# Substitutions in a minibinder against phosphoglycerate mutase

The target is 2,3-diphosphoglycerate-dependent phosphoglycerate mutase from Gammaproteobacteria.

Target sequence: MPALIRRPFVFLRHGQSTRNLERRIGGQHDVALTPQGEDEAKRAGELLGDIDWSLAVSSPLQRAYRTAELALGRAPDRIVDGLMERHWGDLEGQPIPETIPYTSTPPGGESWQTFVERIATTLNALLDEAETPLIVGHSGLVRAVRGLTHGSPAGPRSANAIPLWIAPEGTENWVIRPFEPTDRLSACR

Starting binder sequence: MSVYVEDLNKEQFQKLVEYLKKKGFVVEAIFKTFKSYLLEKFGNKELSEEELRDALKEFNKPDI

All structures here, and all verdicts on whether binding rises, falls or holds, are computed rather than measured.

## Mutant 1: Tyr37Thr

With Tyr37Thr, the predicted affinity of the binder for the target falls. Tyr37, in the binder's second helix, packs against target Pro156, and the mutant has no reliable docked position. Aromatic rings stack well on proline, and threonine is probably too short to substitute. The starting design remains the current lead.

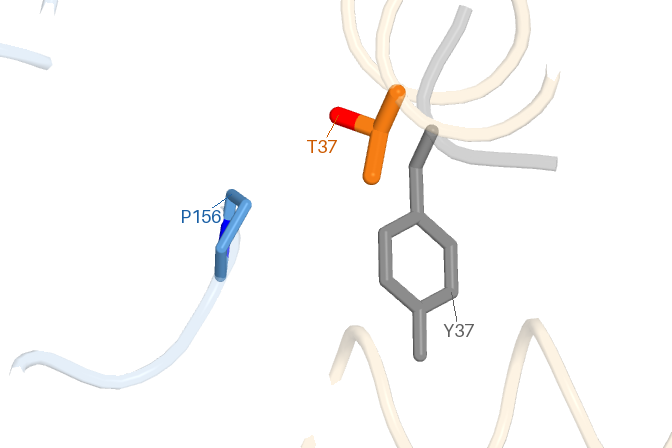
Tyr37Thr beside target Pro156, with the old side chain gray, the new one orange and target residues blue. Throughout, dashed lines are the polar contacts of just the one model drawn; the discussion ignores those that don't recur across predictions.

## Mutant 2: Glu28Asn

The binder is altered by Glu28Asn, and its modelled grip loosens. Binder loop residue Glu28 packs against target Pro101, Tyr102 and Pro153. Its side chain hydrogen-bonds to the target's Tyr102 and Thr103 backbone and Thr103 hydroxyl, while its backbone bonds to target Ser152. Shorter, neutral asparagine probably cannot sustain this network. Its placement is uncertain, and it is dropped.

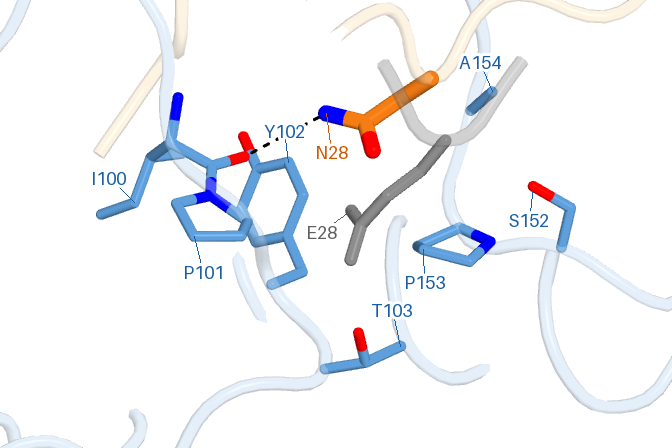
Glu28Asn among target residues including Tyr102, Thr103 and Ser152.

## Mutant 3: Glu28Lys

The short version for Glu28Lys: likely worse binding. No dependable complex emerges. Glutamate can accept hydrogen bonds from the backbone NH groups of target Tyr102 and Thr103, whereas lysine's ammonium group only donates, which may explain the loss. Glu28 stays.

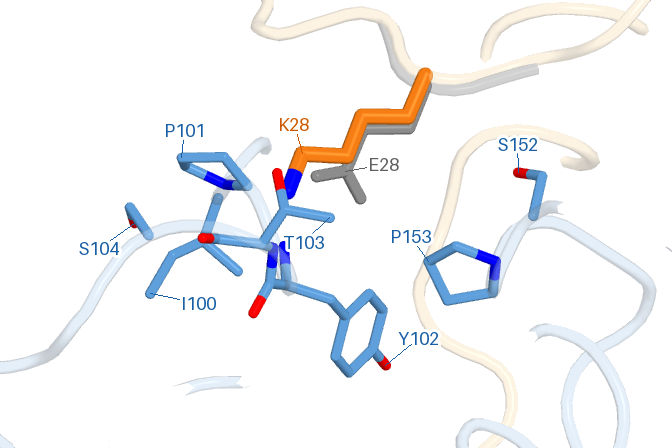
Glu28Lys overlaid on the earlier design's pose, near target Pro101, Tyr102 and Thr103.

## Mutant 4: Glu58Phe + Asp63Tyr

For binding to the target, Glu58Phe + Asp63Tyr is predicted to be harmful. Glu58, in the binder's third helix, forms a salt bridge with target Arg157. Asp63, in the binder's tail, pairs with target Arg143 and hydrogen-bonds to target Tyr102, Ser139 and Ser158. Neutral rings cannot replace those ion pairs, and the mutant docks unconvincingly. Either substitution could be responsible, and neither is kept.

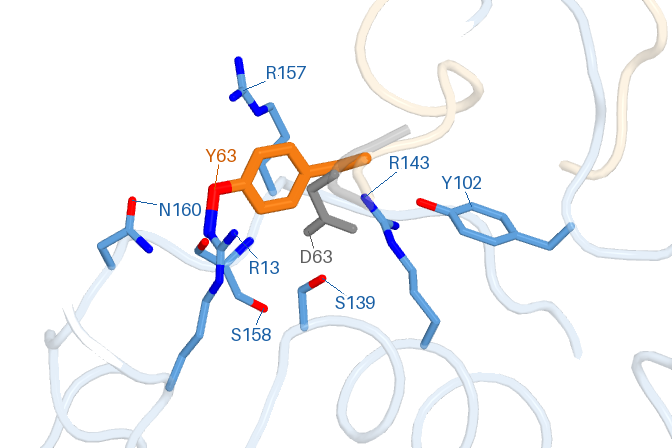
Asp63Tyr with target residues including Arg13, Arg143 and Arg157.

## Mutant 5: Asn60Phe

With Asn60Phe, computed affinity drops. Asn60, in the binder's third helix, only grazes target Ala154, so lost contacts hardly explain why the mutant finds no clear binding position. A bulky ring may simply not fit here. The current lead is unchanged.

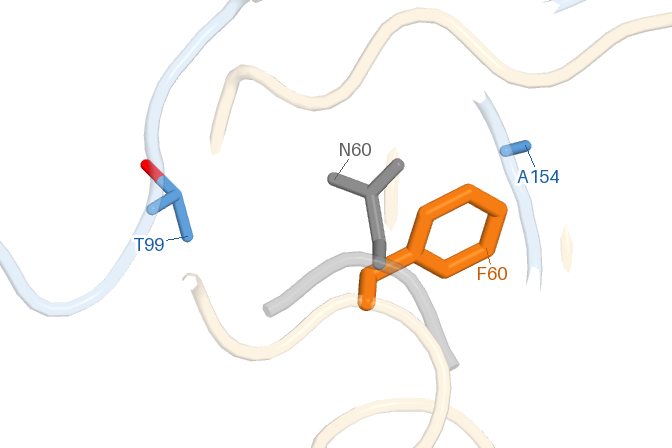
Asn60Phe near target Thr99 and Ala154.

## Mutant 6: Val26Met + Glu58Arg

The binder is altered by Val26Met + Glu58Arg. Its hold on the target is predicted to weaken. Binder loop residue Val26 rests on target Pro101 and hydrogen-bonds through its backbone to target Thr99. Methionine is longer and more flexible, while arginine at 58 could repel target Arg157, the glutamate's partner. With no trustworthy complex and the effects inseparable, the cause stays open. Both are discarded.

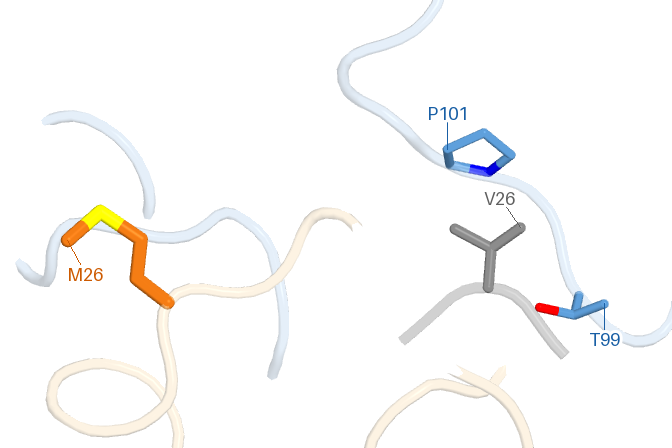
Val26Met superimposed on the earlier design's pose, beside target Thr99 and Pro101.

## Mutant 7: Pro62Met

The short version for Pro62Met: binding is expected to suffer. Pro62, in the binder's tail, packs against target Ile100, and the mutant cannot be placed with confidence. Methionine is also hydrophobic, but may be too long for the space. The starting design still leads.

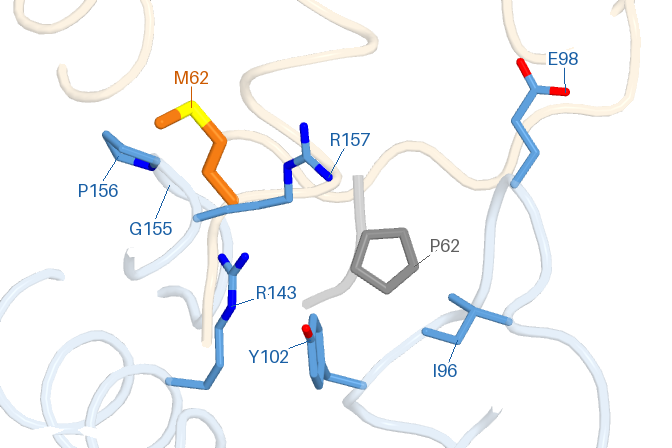
Pro62Met laid onto the earlier design's pose, among target residues including Glu98, Tyr102 and Arg157.

## Mutant 8: Ile30Thr

For binding to the target, Ile30Thr is predicted to be beneficial. In a binder loop, Ile30 packs against target Gly151 and Ser152, whereas threonine only brushes Ser152. The salt bridge from binder Glu58 to target Arg157 also disappears, so the contacts do not explain the gain. A smaller, polar residue may suit this stretch of target backbone. This mutant becomes the current lead.

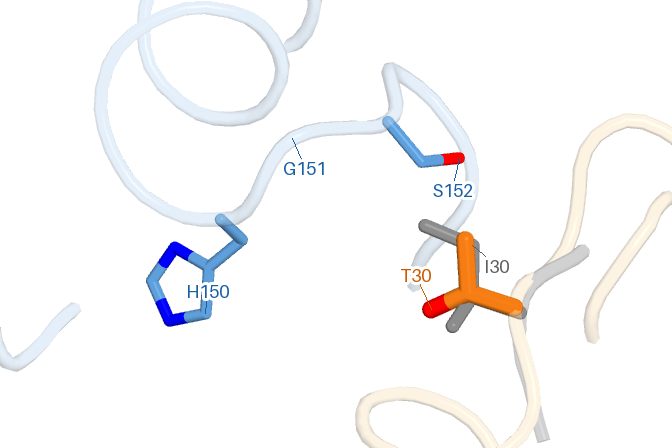
Ile30Thr beside target His150, Gly151 and Ser152.

## Mutant 9: Glu28Phe

With Glu28Phe, predicted affinity falls sharply, and the binder's position becomes uncertain. A ring could in principle pack against target Pro101 and Pro153, but it cannot make glutamate's hydrogen bonds to target Tyr102 and Thr103. Hydrophobic bulk appears to be no replacement, and the mutant is set aside.

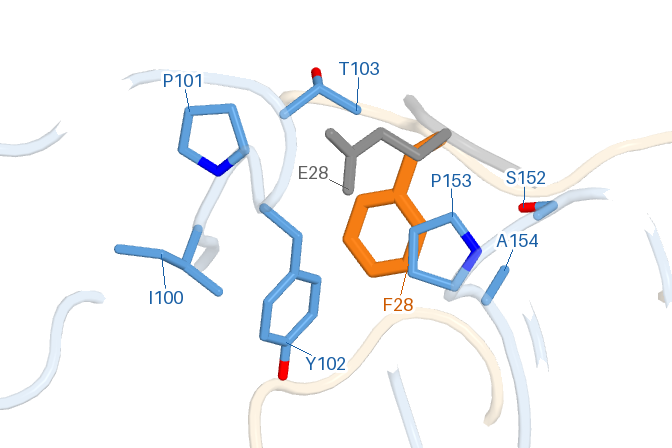
Glu28Phe among target residues including Pro101, Tyr102, Thr103 and Pro153.

## Mutant 10: Glu28Asp

The binder is altered by Glu28Asp, and its computed grip becomes much looser. No credible docking results, although the charge is preserved. Aspartate is a methylene shorter, so its carboxylate probably cannot reach target Tyr102 and Thr103 while the binder backbone stays against target Ser152. Glu28 is retained.

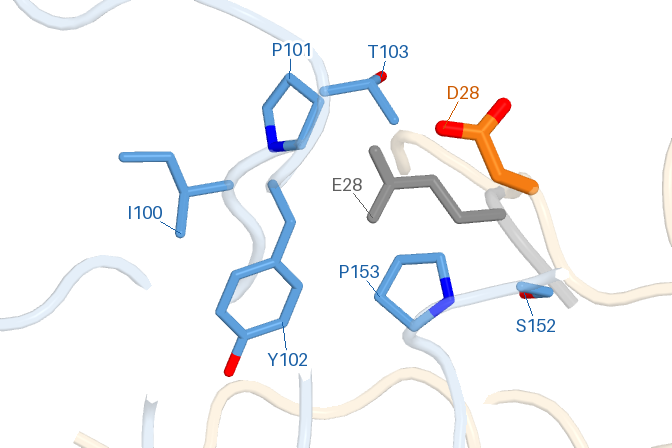
Glu28Asp overlaid on the earlier design's pose, near target Tyr102, Thr103 and Ser152.

## Mutant 11: Asp63Phe

The short version for Asp63Phe: likely far worse binding. In the current lead, binder Asp63 forms salt bridges with target Arg13 and Arg143, packs against target Arg157 and hydrogen-bonds to the target's Ser158 backbone. Phenylalanine gives no reliable complex and is dropped. Made alone, this substitution suggests that the basic pocket needs a small anion, consistent with mutant 4.

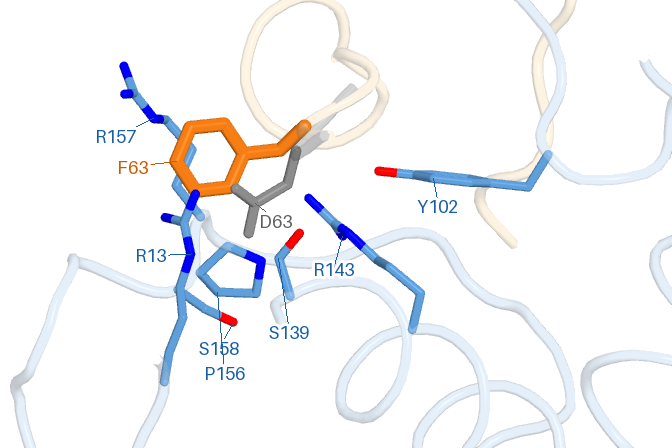
Asp63Phe with target residues including Arg13, Arg143, Arg157 and Ser158.

## Mutant 12: Pro62Ala

For binding to the target, Pro62Ala is computed to be favorable. Binder Pro62 packs against target Glu98 and Ile100. Alanine packs against target Thr99 and Ile100 and adds a backbone-to-backbone hydrogen bond with Glu98. It plausibly supplies the NH that proline lacks, without methionine's bulk. Binder Val26 also gains packing against target Thr99 and Ile100, as does binder Glu28 against target Thr103. Ala62 joins Thr30 in the current lead.

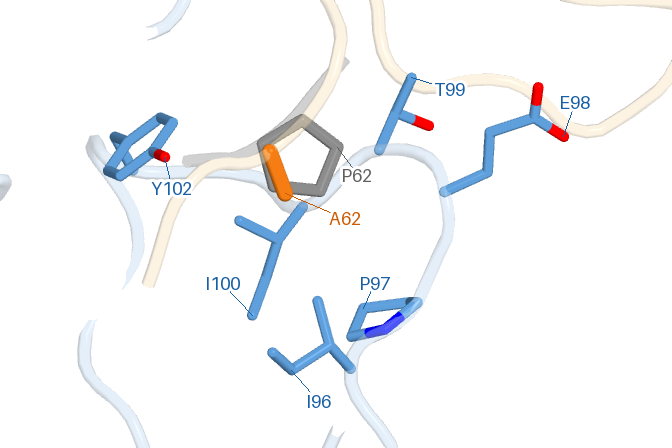
Pro62Ala beside target residues including Glu98, Thr99 and Ile100.

## Mutant 13: Lys61Arg

With Lys61Arg, modelled affinity declines. Lys61, in the binder's tail, packs against target Glu98 and Arg157, despite sharing the latter's charge. Arginine keeps that unfavorable proximity and a backbone hydrogen bond to target Arg143, but loses the packing. Binder Ala62 gains contact with target Tyr102, while binder Val26 loses its hold on target Thr99 and Ile100. The larger head group may shift the binder, and Lys61 stays.

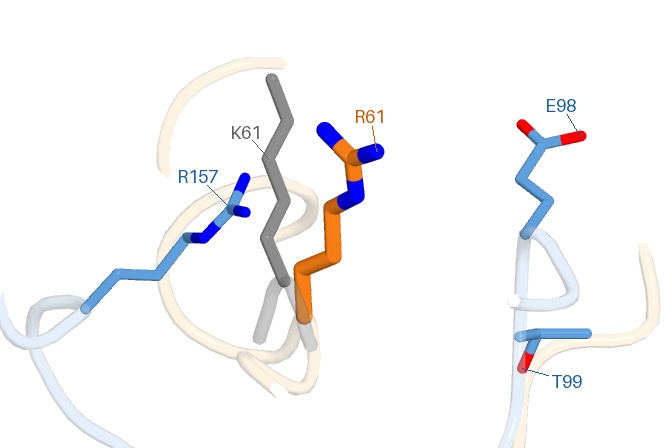
Lys61Arg near target Glu98, Thr99 and Arg157.

## Mutant 14: Ile64Val

The binder is altered by Ile64Val. Its predicted grip on the target tightens. Both versions of the binder's last residue pack against target Ile25, Trp88 and Ile100, so the contacts offer no explanation. The smaller branched side chain may settle more easily into this hydrophobic patch. Val64 is carried into the current lead.

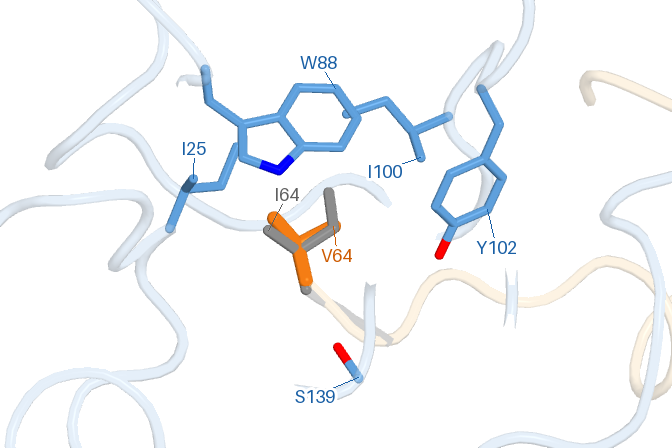
Ile64Val against target residues including Ile25, Trp88 and Ile100.

## Mutant 15: Ala62Pro

The short version for Ala62Pro: binding is expected to be much weaker. Restoring proline removes the backbone hydrogen bond to target Glu98 and the packing against target Thr99, leaving only target Ile100. Binder Val26 loses packing against Thr99 and Ile100, and binder Lys61 against Glu98. This reversal supports the value of a free backbone NH at 62, and alanine stays.

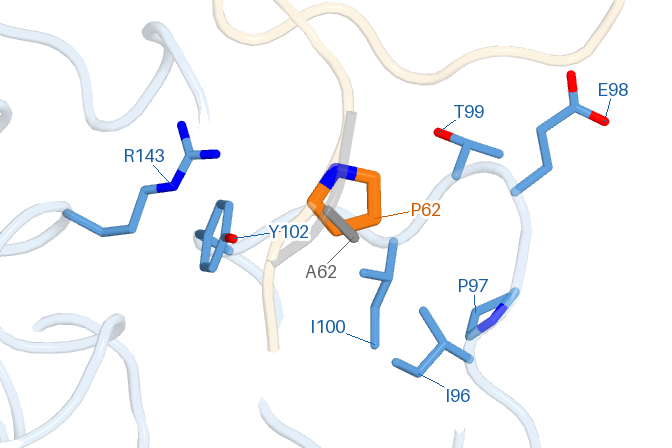
Ala62Pro beside target residues including Glu98, Thr99 and Ile100.

## Mutant 16: Thr33Ser + Asn60Val

For binding to the target, Thr33Ser + Asn60Val is predicted to help. In the binder's second helix, Ser33 packs against target His150 as threonine does. Asn60 only skims target Glu98, Thr99 and Ala154, whereas valine packs against Thr99, perhaps because it is nonpolar yet more compact than phenylalanine.

Elsewhere, binder Glu28 gains a backbone hydrogen bond with target Ala154, and binder Thr30 bonds to the target's His150 backbone and packs against Gly151. Binder Lys57 and Lys61 lose contact with target Glu98, including the Lys57 salt bridge. Neither substitution can be credited alone, and both enter the current lead.

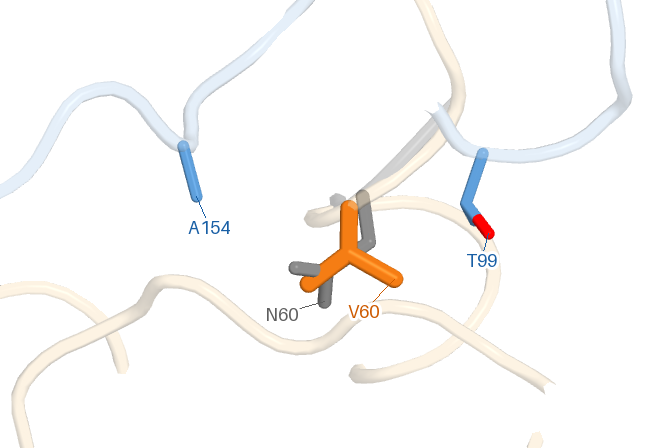
Asn60Val near target Thr99 and Ala154.

## Mutant 17: Gly24Asp + Glu28Arg

With Gly24Asp + Glu28Arg, computed affinity falls steeply, and no convincing complex forms. Binder loop residue Gly24 makes only glancing contact with target Thr99, though aspartate could restrict the loop. Arginine at 28 replaces the acceptor facing target Tyr102 and Thr103 with a donor. Earlier mutants make it the likelier cause, but it is not isolated here. Neither is kept.

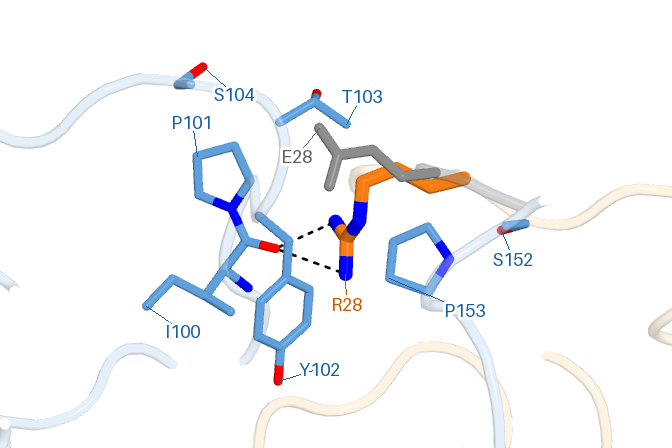
Glu28Arg among target residues including Tyr102, Thr103 and Ser104.

## Mutant 18: Glu28Lys

The binder is altered by Glu28Lys, this time in the current lead, and its modelled hold weakens greatly. Docking is again unreliable. The substitutions accumulated since mutant 3 apparently cannot make up for losing the carboxylate at target Tyr102 and Thr103. The mutant is dropped.

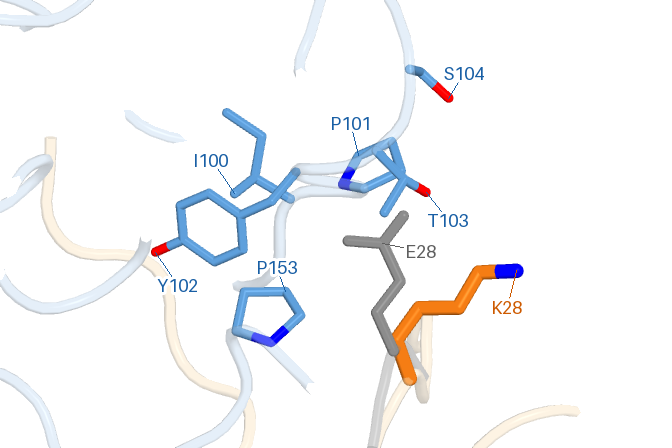
Glu28Lys near target Pro101, Tyr102, Thr103 and Pro153.

## The final design

The best design is mutant 16, carrying Ile30Thr + Thr33Ser + Asn60Val + Pro62Ala + Ile64Val. It is predicted to bind far better than the starting design, with a confidently modelled interface.

Final binder sequence: MSVYVEDLNKEQFQKLVEYLKKKGFVVEATFKSFKSYLLEKFGNKELSEEELRDALKEFVKADV

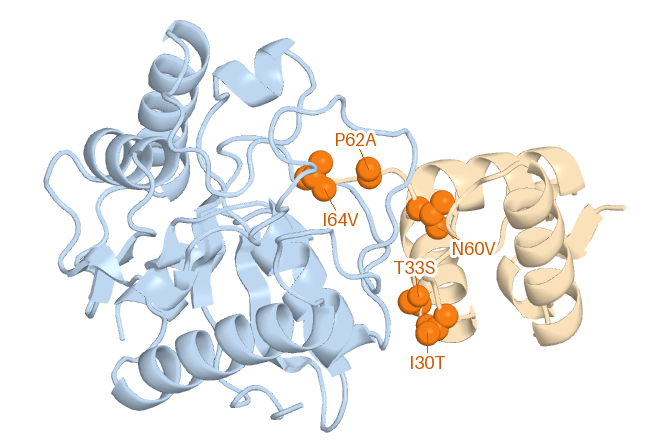
The whole final complex, with the target pale blue, the binder pale orange and side chains that differ from the start as orange spheres.

## What this target wants from a binder

The predictions favor two acidic anchors on the binder. Position 28 needs glutamate, apparently for both its reach and its ability to accept hydrogen bonds from target Tyr102 and Thr103. Position 63 favors aspartate, facing target Arg13 and Arg143.

Around these, the predictions favor compact binder side chains: alanine at 62, whose backbone bonds to target Glu98; valine at 64, finally resting on target Trp88, Ile96 and Ile100; and threonine at 30, beside target His150 to Ser152. Ser33 and Val60 are supported only as a pair. Tyrosine is preferred to threonine at 37, against target Pro156.

Binder Phe25 and Val26 cover the target loop from Glu98 to Pro101, Phe59 lies along target Ala154 to Pro156, and Glu58 again pairs with target Arg157 in the final model. None of these is tested alone.

The predictions disfavor every replacement tried at binder position 28, aromatic rings at 63, phenylalanine at 60, arginine at 61, and proline or methionine at 62.